# Mutational analysis of a minibinder against an HPr family phosphocarrier protein

The target was an HPr family phosphocarrier protein from Propionibacteriaceae.

Target sequence: MMSRTVVVADPQGVHAMLVHELCQTADEYSSSVWILTQGNRSSLARAVELLALGIRSGTPVKVVADGIDEAEALAAVCALLEFAP

Starting binder sequence: SIKVAVYVDILIAIQKILEAIREKGLYSKVSEDDKNYLKLIIKKIKKYGDPNNKSVNKVIKILEDAVKEEKLVDILKAFKRLAEVLSEIKKQL

Here is the predicted structure of the unmutated complex.
């Protein structure tokens, strides 16, 4: 299990297109990936729940990956969050 | 692809209703702008979606029923069913 805290760089926050990209990227790995922020948790397997968190730009989020490829999964997901398009 | 565009359009519709609830409250009336946006999304799905795909047809029906609702809370109930159908569509991507 590995985790990293990143700041959401996208000016629109964790909006619909970014949710899709996060969930699709997480699906490429066998590890489970989820986000913790402000006392809430959402799996990247559950796009609607992640979208419902309403995570805004500049919000610190903790990304957690657990599995055989957890390092790669964590790096890929964190990159999407901390580097704006 | 066309399937990805449909999937994202559904997420955008959900996001817009969730934002309206955050701004106005769960029991607020559905605005005409909200209804018009849902109708636009339905049009796009009908134009670009696979008419033989059962999941796409389920989405259209759910959204058409949601357009008729008066309060945001009732649209949100419809969106719980959308989340299940979205999982089906995603598996096809």
């Amino acid at each position: 299990m590995m985790s990293r805290t990143v700041v959401v760089a996208d000016p629109q926050g964790v909006h619909a297109m970014l949710v899709h990209e996060l969930c699709q990227t997480a699906d490429e790995y066998s590890s489970s990936v989820w986000i913790l922020t402000q006392g809430n948790r959402s799996s990247l397997a559950r796009a609607v729940e992640l979208l419902a968190l309403g995570i805004r730009s500049g919000t610190p989020v903790k990304v957690v990956a657990d599995g055989i490829d957890e390092a790669e999964a964590l790096a890929a997901v964190c990159a999407l969050l901390e580097f704006a398009p | 692809s066309i399937k990805v565009a449909v999937y994202v359009d559904i997420l955008i519709a959900i996001q817009k209703i969730l934002e309206a609830i955050r701004e106005k409250g769960l029991y607020s009336k559905v605005s005409e702008d909200d209804k018009n946006y849902l109708k636009l999304i339905i049009k796009k799905i009908k134009k670009y979606g696979d008419p033989n795909n059962k999941s796409v047809n389920k989405v259209i029906k759910i959204l058409e029923d949601a357009v008729k609702e008066e309060k945001l809370v009732d649209i949100l109930k419809a969106f719980k069913r959308l989340a299940e159908v979205l999982s089906e569509i995603k598996k096809q991507l």

All structures and binding outcomes described here were predicted by computation, and none was measured.

## 1. Q15R

Q15R, in binder helix 1, gave a large predicted loss against the starting design. The glutamine had rested against target H15 and L51 and hydrogen-bonded to the backbone of target A16. With arginine, the binder could not be placed reliably, perhaps because the longer, charged side chain could not reproduce that fit.

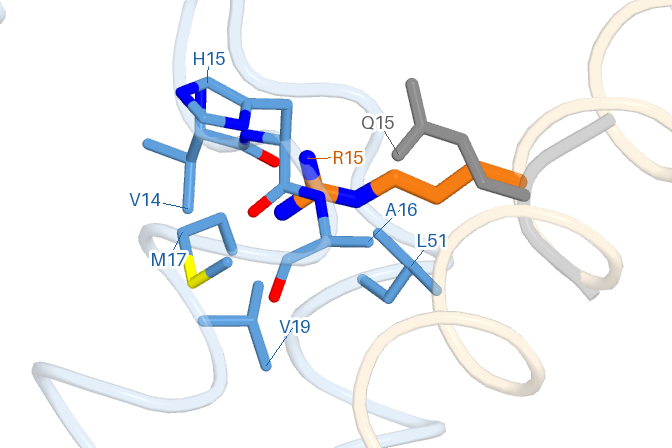
Q15R laid onto the earlier design's pose, with the old side chain in gray, the new one in orange, and target residues including H15, A16 and L51 in blue. Only one of the repeated predictions is pictured each time, with dashes for its possible hydrogen bonds; only those that persist from model to model count as bonds in the text.

## 2. R22I

Predicted affinity was much lower with R22I, also in helix 1. The arginine had only grazed target L51, A52, L53 and G54, yet the variant had no dependable binding mode. Such light contacts did not explain so large an effect.

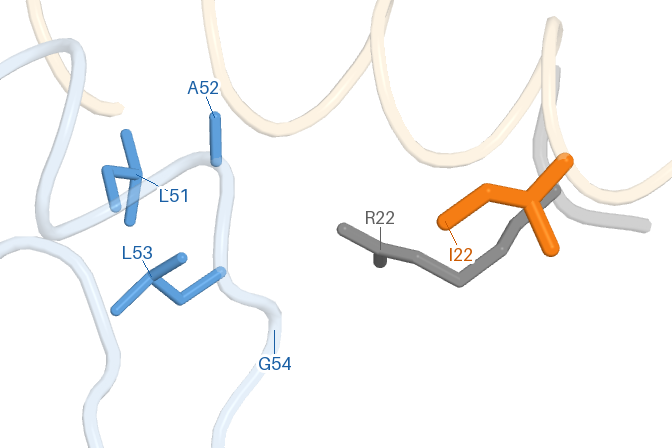
R22I beside target L51, A52, L53 and G54.

## 3. E84D

E84D, in helix 4, was predicted to improve binding, and this variant became the running best. The glutamate had made no lasting contact with the target, whereas aspartate formed a salt bridge with target R46, a loop residue. Since the charge was unchanged, the shorter side chain probably positioned its carboxylate better.

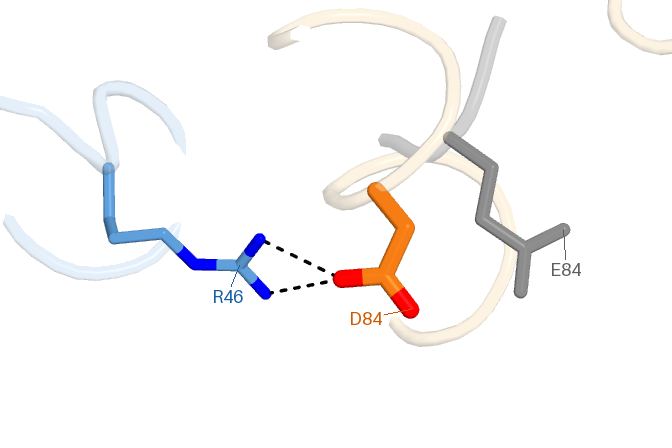
E84D with target R46.

## 4. V8T

V8T, in helix 1, ranked far worse than the running best. Valine had lain against target H20, and with threonine the complex became uncertain. The two side chains are similar in shape, which suggested that a hydroxyl was a poor substitute for a methyl group at this contact.

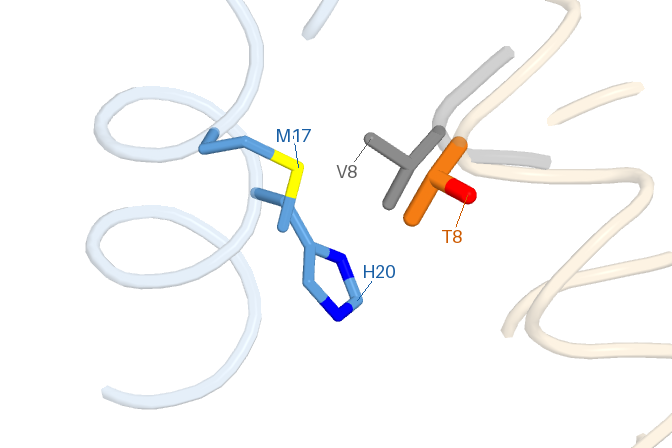
V8T near target M17 and H20.

## 5. L11S

The helix 1 mutation L11S was expected to hurt binding severely. In the running best, the leucine contacted target A16 and L51, while the serine variant had no convincing placement. A small polar residue probably could not cover this nonpolar patch.

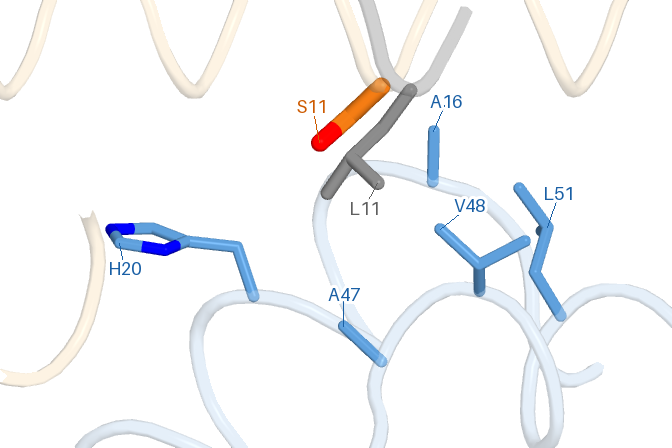
L11S superimposed on the earlier design's pose, with target A16, H20, A47, V48 and L51.

## 6. I14V

I14V, in helix 1, lowered predicted affinity. Isoleucine had reached both V48 and L51 of the target, but valine, one carbon smaller, reached only L51. Binder L11 also lost its contact with target L51, so the extra carbon appeared to support packing beyond its own position.

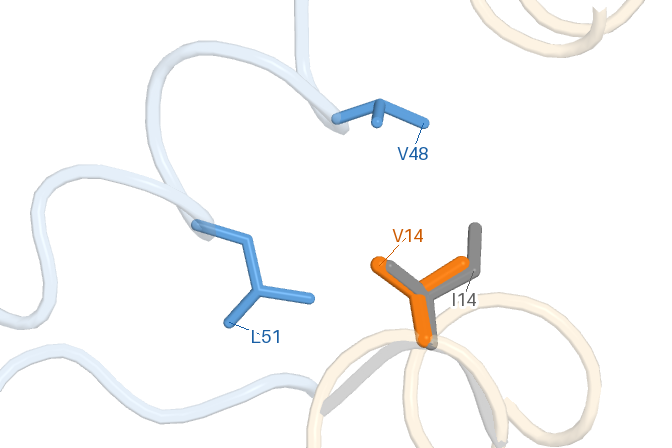
I14V with target V48 and L51.

## 7. Q15L

Q15L was predicted to impair binding greatly. No reliable arrangement emerged to replace the glutamine's contacts with target H15, A16 and L51. A leucine side chain cannot hydrogen-bond to the target A16 backbone, and together with Q15R this pointed to a need for a neutral polar group of suitable reach.

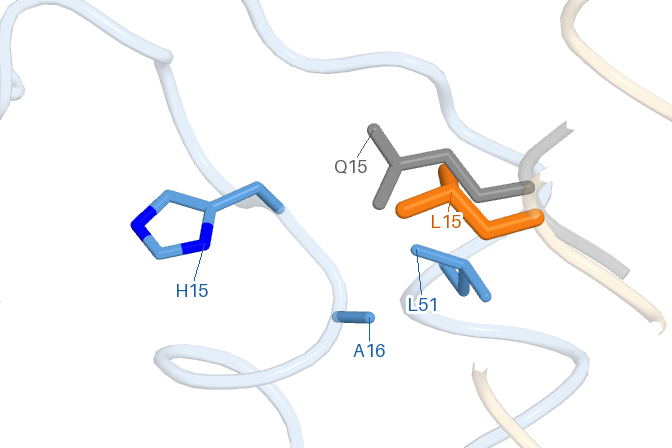
Q15L laid onto the earlier design's pose, beside target H15, A16 and L51.

## 8. A83P

A83P, in helix 4, brought a predicted loss. Proline kept the alanine's contact with target V48 and added one with target R46, but binder L11 no longer met target L51. Proline lacks a backbone amide hydrogen and may have distorted the helix enough to outweigh the added contact.

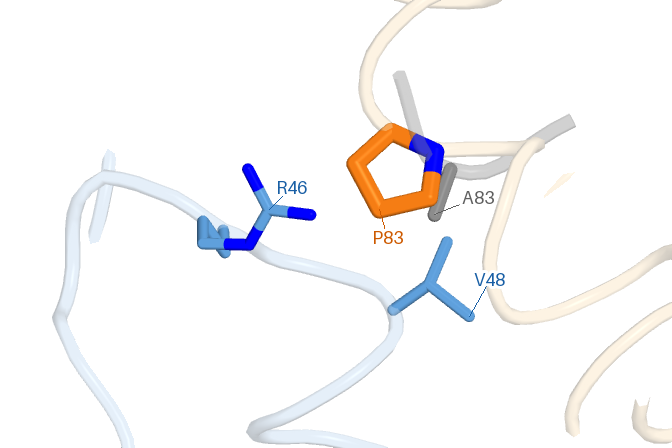
A83P with target R46 and V48.

## 9. L11I

Predicted affinity fell sharply with L11I. Leucine had fitted against target A16 and L51, whereas its isomer left the binder's position unresolved. Size and hydrophobicity were nearly unchanged, so branching closer to the backbone was the likely difficulty.

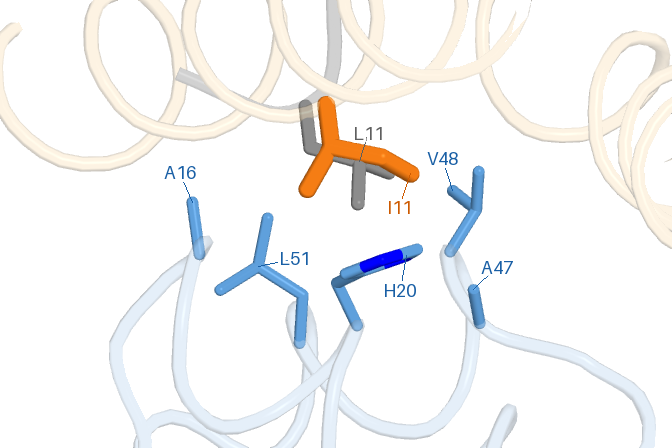
L11I among target A16, H20, A47, V48 and L51.

## 10. L11V

L11V ranked far below the running best, and its modelled complex was unreliable. Valine shares the early branch of isoleucine and is shorter, so it probably could not span target A16 and L51 as leucine had.

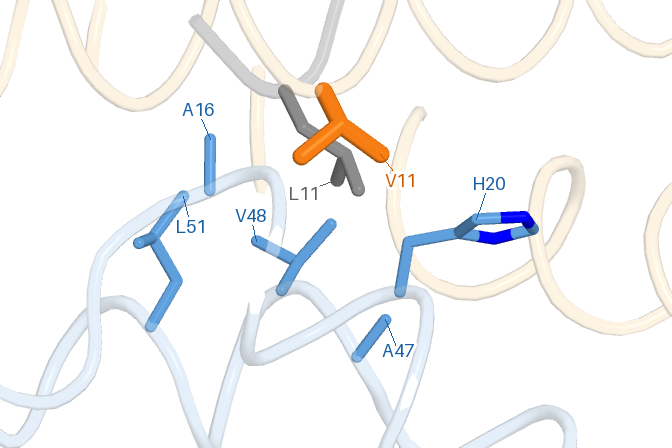
L11V overlaid on the earlier design's pose, with target A16, H20, A47, V48 and L51.

## 11. L11F

A large predicted loss followed L11F. The variant could not be positioned with confidence, possibly because a rigid aromatic ring did not fit where leucine had met target A16 and L51. Greater hydrophobic bulk appeared to be no substitute for shape.

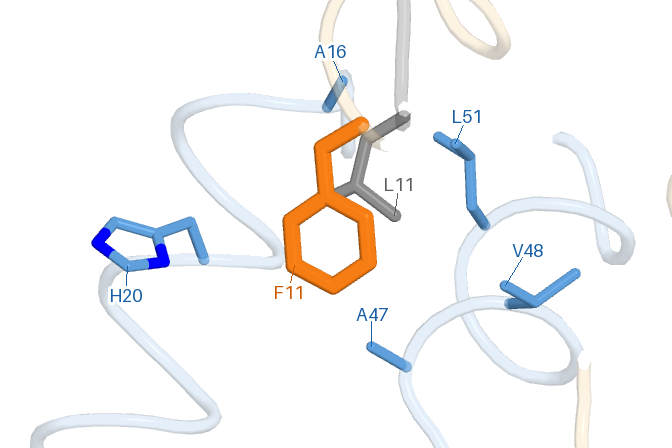
L11F near target A16, H20, A47, V48 and L51.

## 12. I12L

I12L, in helix 1, was expected to hurt binding. Both side chains touched target A16, but the variant lost the salt bridge between binder D84 and target R46. A local change in shape may therefore have shifted the binder enough to affect helix 4.

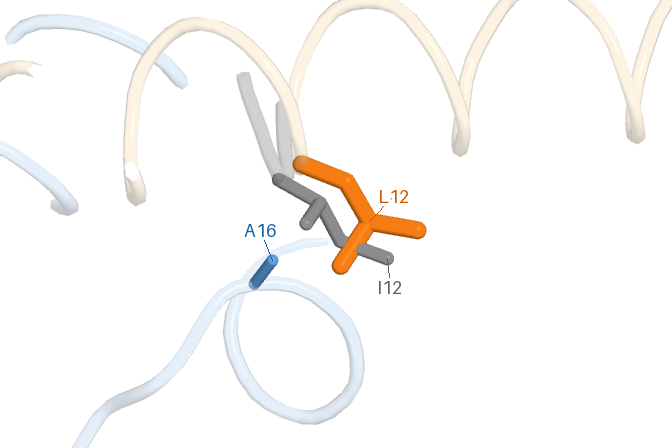
I12L with target A16.

## 13. L11G

L11G gave much lower predicted affinity, with no trustworthy binding mode. Glycine removed the side chain that had contacted target A16 and L51, and it also tends to destabilize helices. Either effect could have contributed.

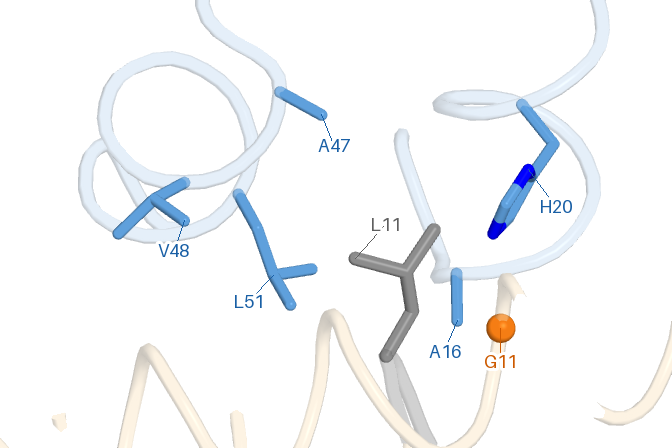
L11G beside target A16, H20, A47, V48 and L51.

## 14. L11K

L11K was predicted to impair binding severely. The leucine's packing against target A16 and L51 gave way to an uncertain complex. Lysine has a long aliphatic stem, but its terminal charge and unbranched shape probably suited these nonpolar partners poorly.

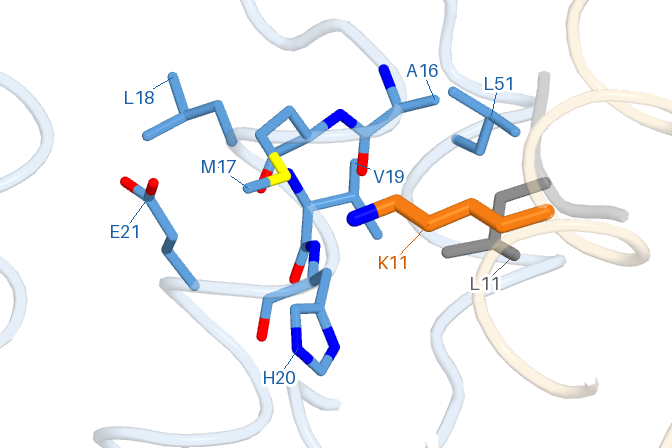
L11K laid onto the earlier design's pose, with target residues including A16, M17, H20 and L51.

## 15. R22H

R22H ranked worse than the running best. Where arginine had brushed target L51 through G54, histidine hydrogen-bonded to target R56. Binder K90 also gained a hydrogen bond to the backbone of target C23, while binder L11 lost contact with target L51. The new polar interactions apparently did not make up for what was lost.

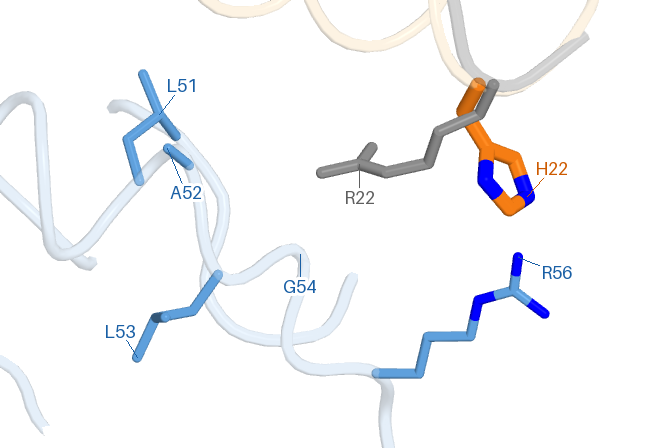
R22H with target L51, A52, L53, G54 and R56.

## 16. D84Y

D84Y produced a predicted loss. Tyrosine gave up the salt bridge with target R46 and found no consistent partner. Binder V4 also lost contact with target H20, as did binder L11 with target L51. As with E84D, the result suggested that this position contributed through a well-placed negative charge.

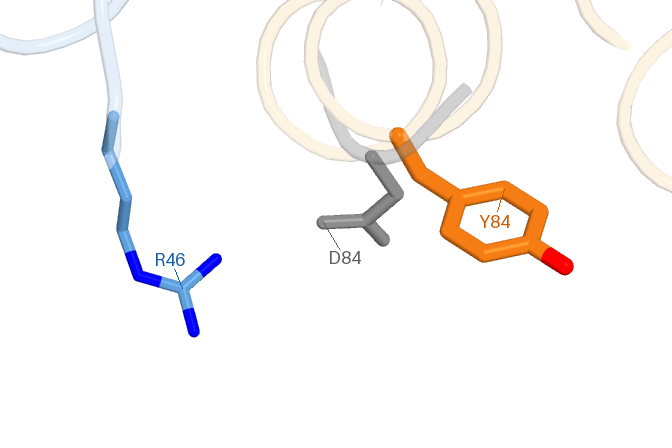
D84Y beside target R46.

## 17. K90Q

K90Q, in helix 4, gave a large predicted gain and joined E84D in the running best. Lysine had rested against target C23, and glutamine kept this contact while hydrogen-bonding to the same residue's backbone. A neutral amide may have suited the site because it costs less to withdraw from water than a charged amine.

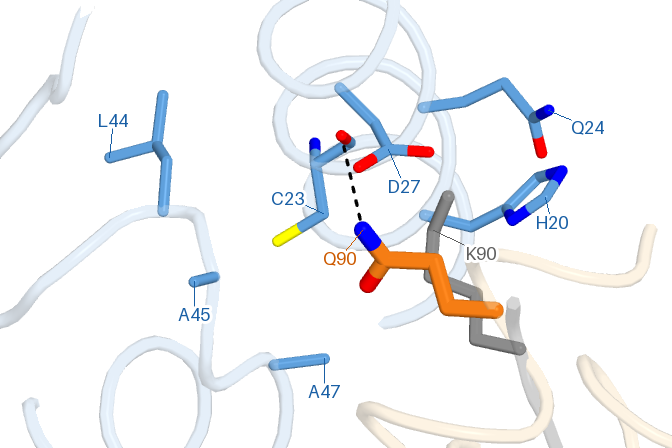
K90Q with target residues including H20, C23, Q24 and D27.

## 18. R22K

Predicted affinity was lower with R22K. In the running best, arginine only skimmed target A52 and G54, whereas lysine brought its positive charge close to target R56. Repulsion was a plausible cause, since conserving a charge does not conserve its location.

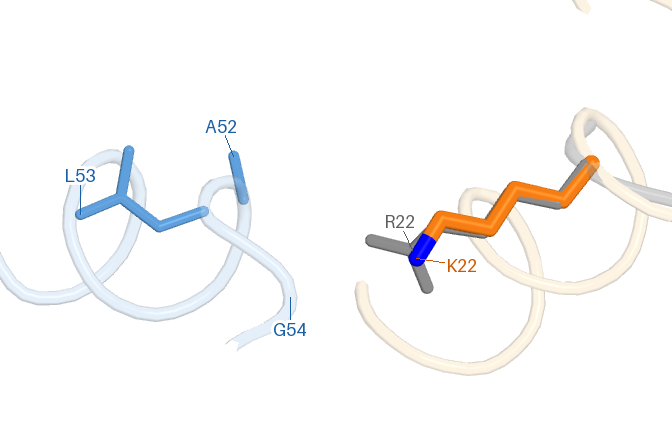
R22K near target A52, L53 and G54.

## 19. S87D

S87D, in helix 4, was expected to help binding and was carried forward. Serine had hydrogen-bonded to the backbone of target A45. Aspartate instead bonded to the backbone of target A47, and it both lay against target R46 and formed a salt bridge with it. Binder R22 also gained a hydrogen bond to the backbone of target A52. Further charge pairing with target R46 probably contributed to the gain.

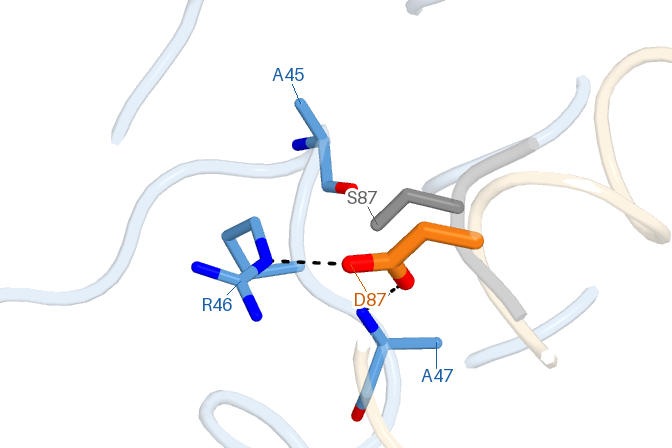
S87D with target A45, R46 and A47.

## The resulting design

The best design overall combined E84D, S87D and K90Q. It ranked far better than the starting design, and its interface was predicted with confidence.

Final binder sequence: SIKVAVYVDILIAIQKILEAIREKGLYSKVSEDDKNYLKLIIKKIKKYGDPNNKSVNKVIKILEDAVKEEKLVDILKAFKRLADVLDEIQKQL

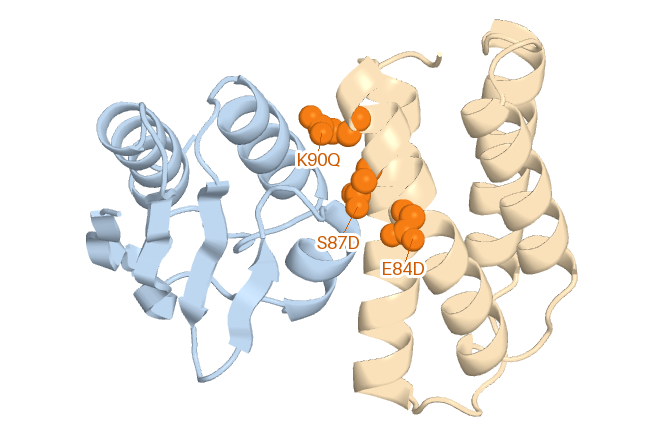
The whole final complex, with the target in pale blue, the binder in pale orange, and the side chains changed by E84D, S87D and K90Q as orange spheres.

## What the predictions favored

On binder helix 1, the predictions favored closely fitted, largely nonpolar side chains. In the final complex, binder V4, Y7, V8 and L11 gathered around target H20, binder L11 and I12 met target A16, and binder L11, I14 and L18 covered the patch formed by target V48, L51 and A52. Leucine was strongly preferred at position 11 over every alternative tried, as was valine over threonine at position 8. Isoleucine ranked above leucine at position 12 and above valine at position 14. Binder Q15 and R22 added hydrogen bonds to the target backbone, and both outranked their replacements.

All predicted gains arose on binder helix 4. Aspartates were favored at positions 84 and 87, where both paired with target R46, and alanine was preferred to proline at position 83, against target V48. Glutamine was strongly favored over lysine at position 90, although its contact with target C23 was not among those of the final interface, leaving the reason uncertain.

The predictions disfavored added polarity or altered shape in the nonpolar face of helix 1, arginine or leucine in place of binder Q15, a lysine near target R56, and loss of the charge pairing with target R46. They favored a binder that preserved the fit of helix 1 and offered short acidic side chains and a neutral amide from helix 4.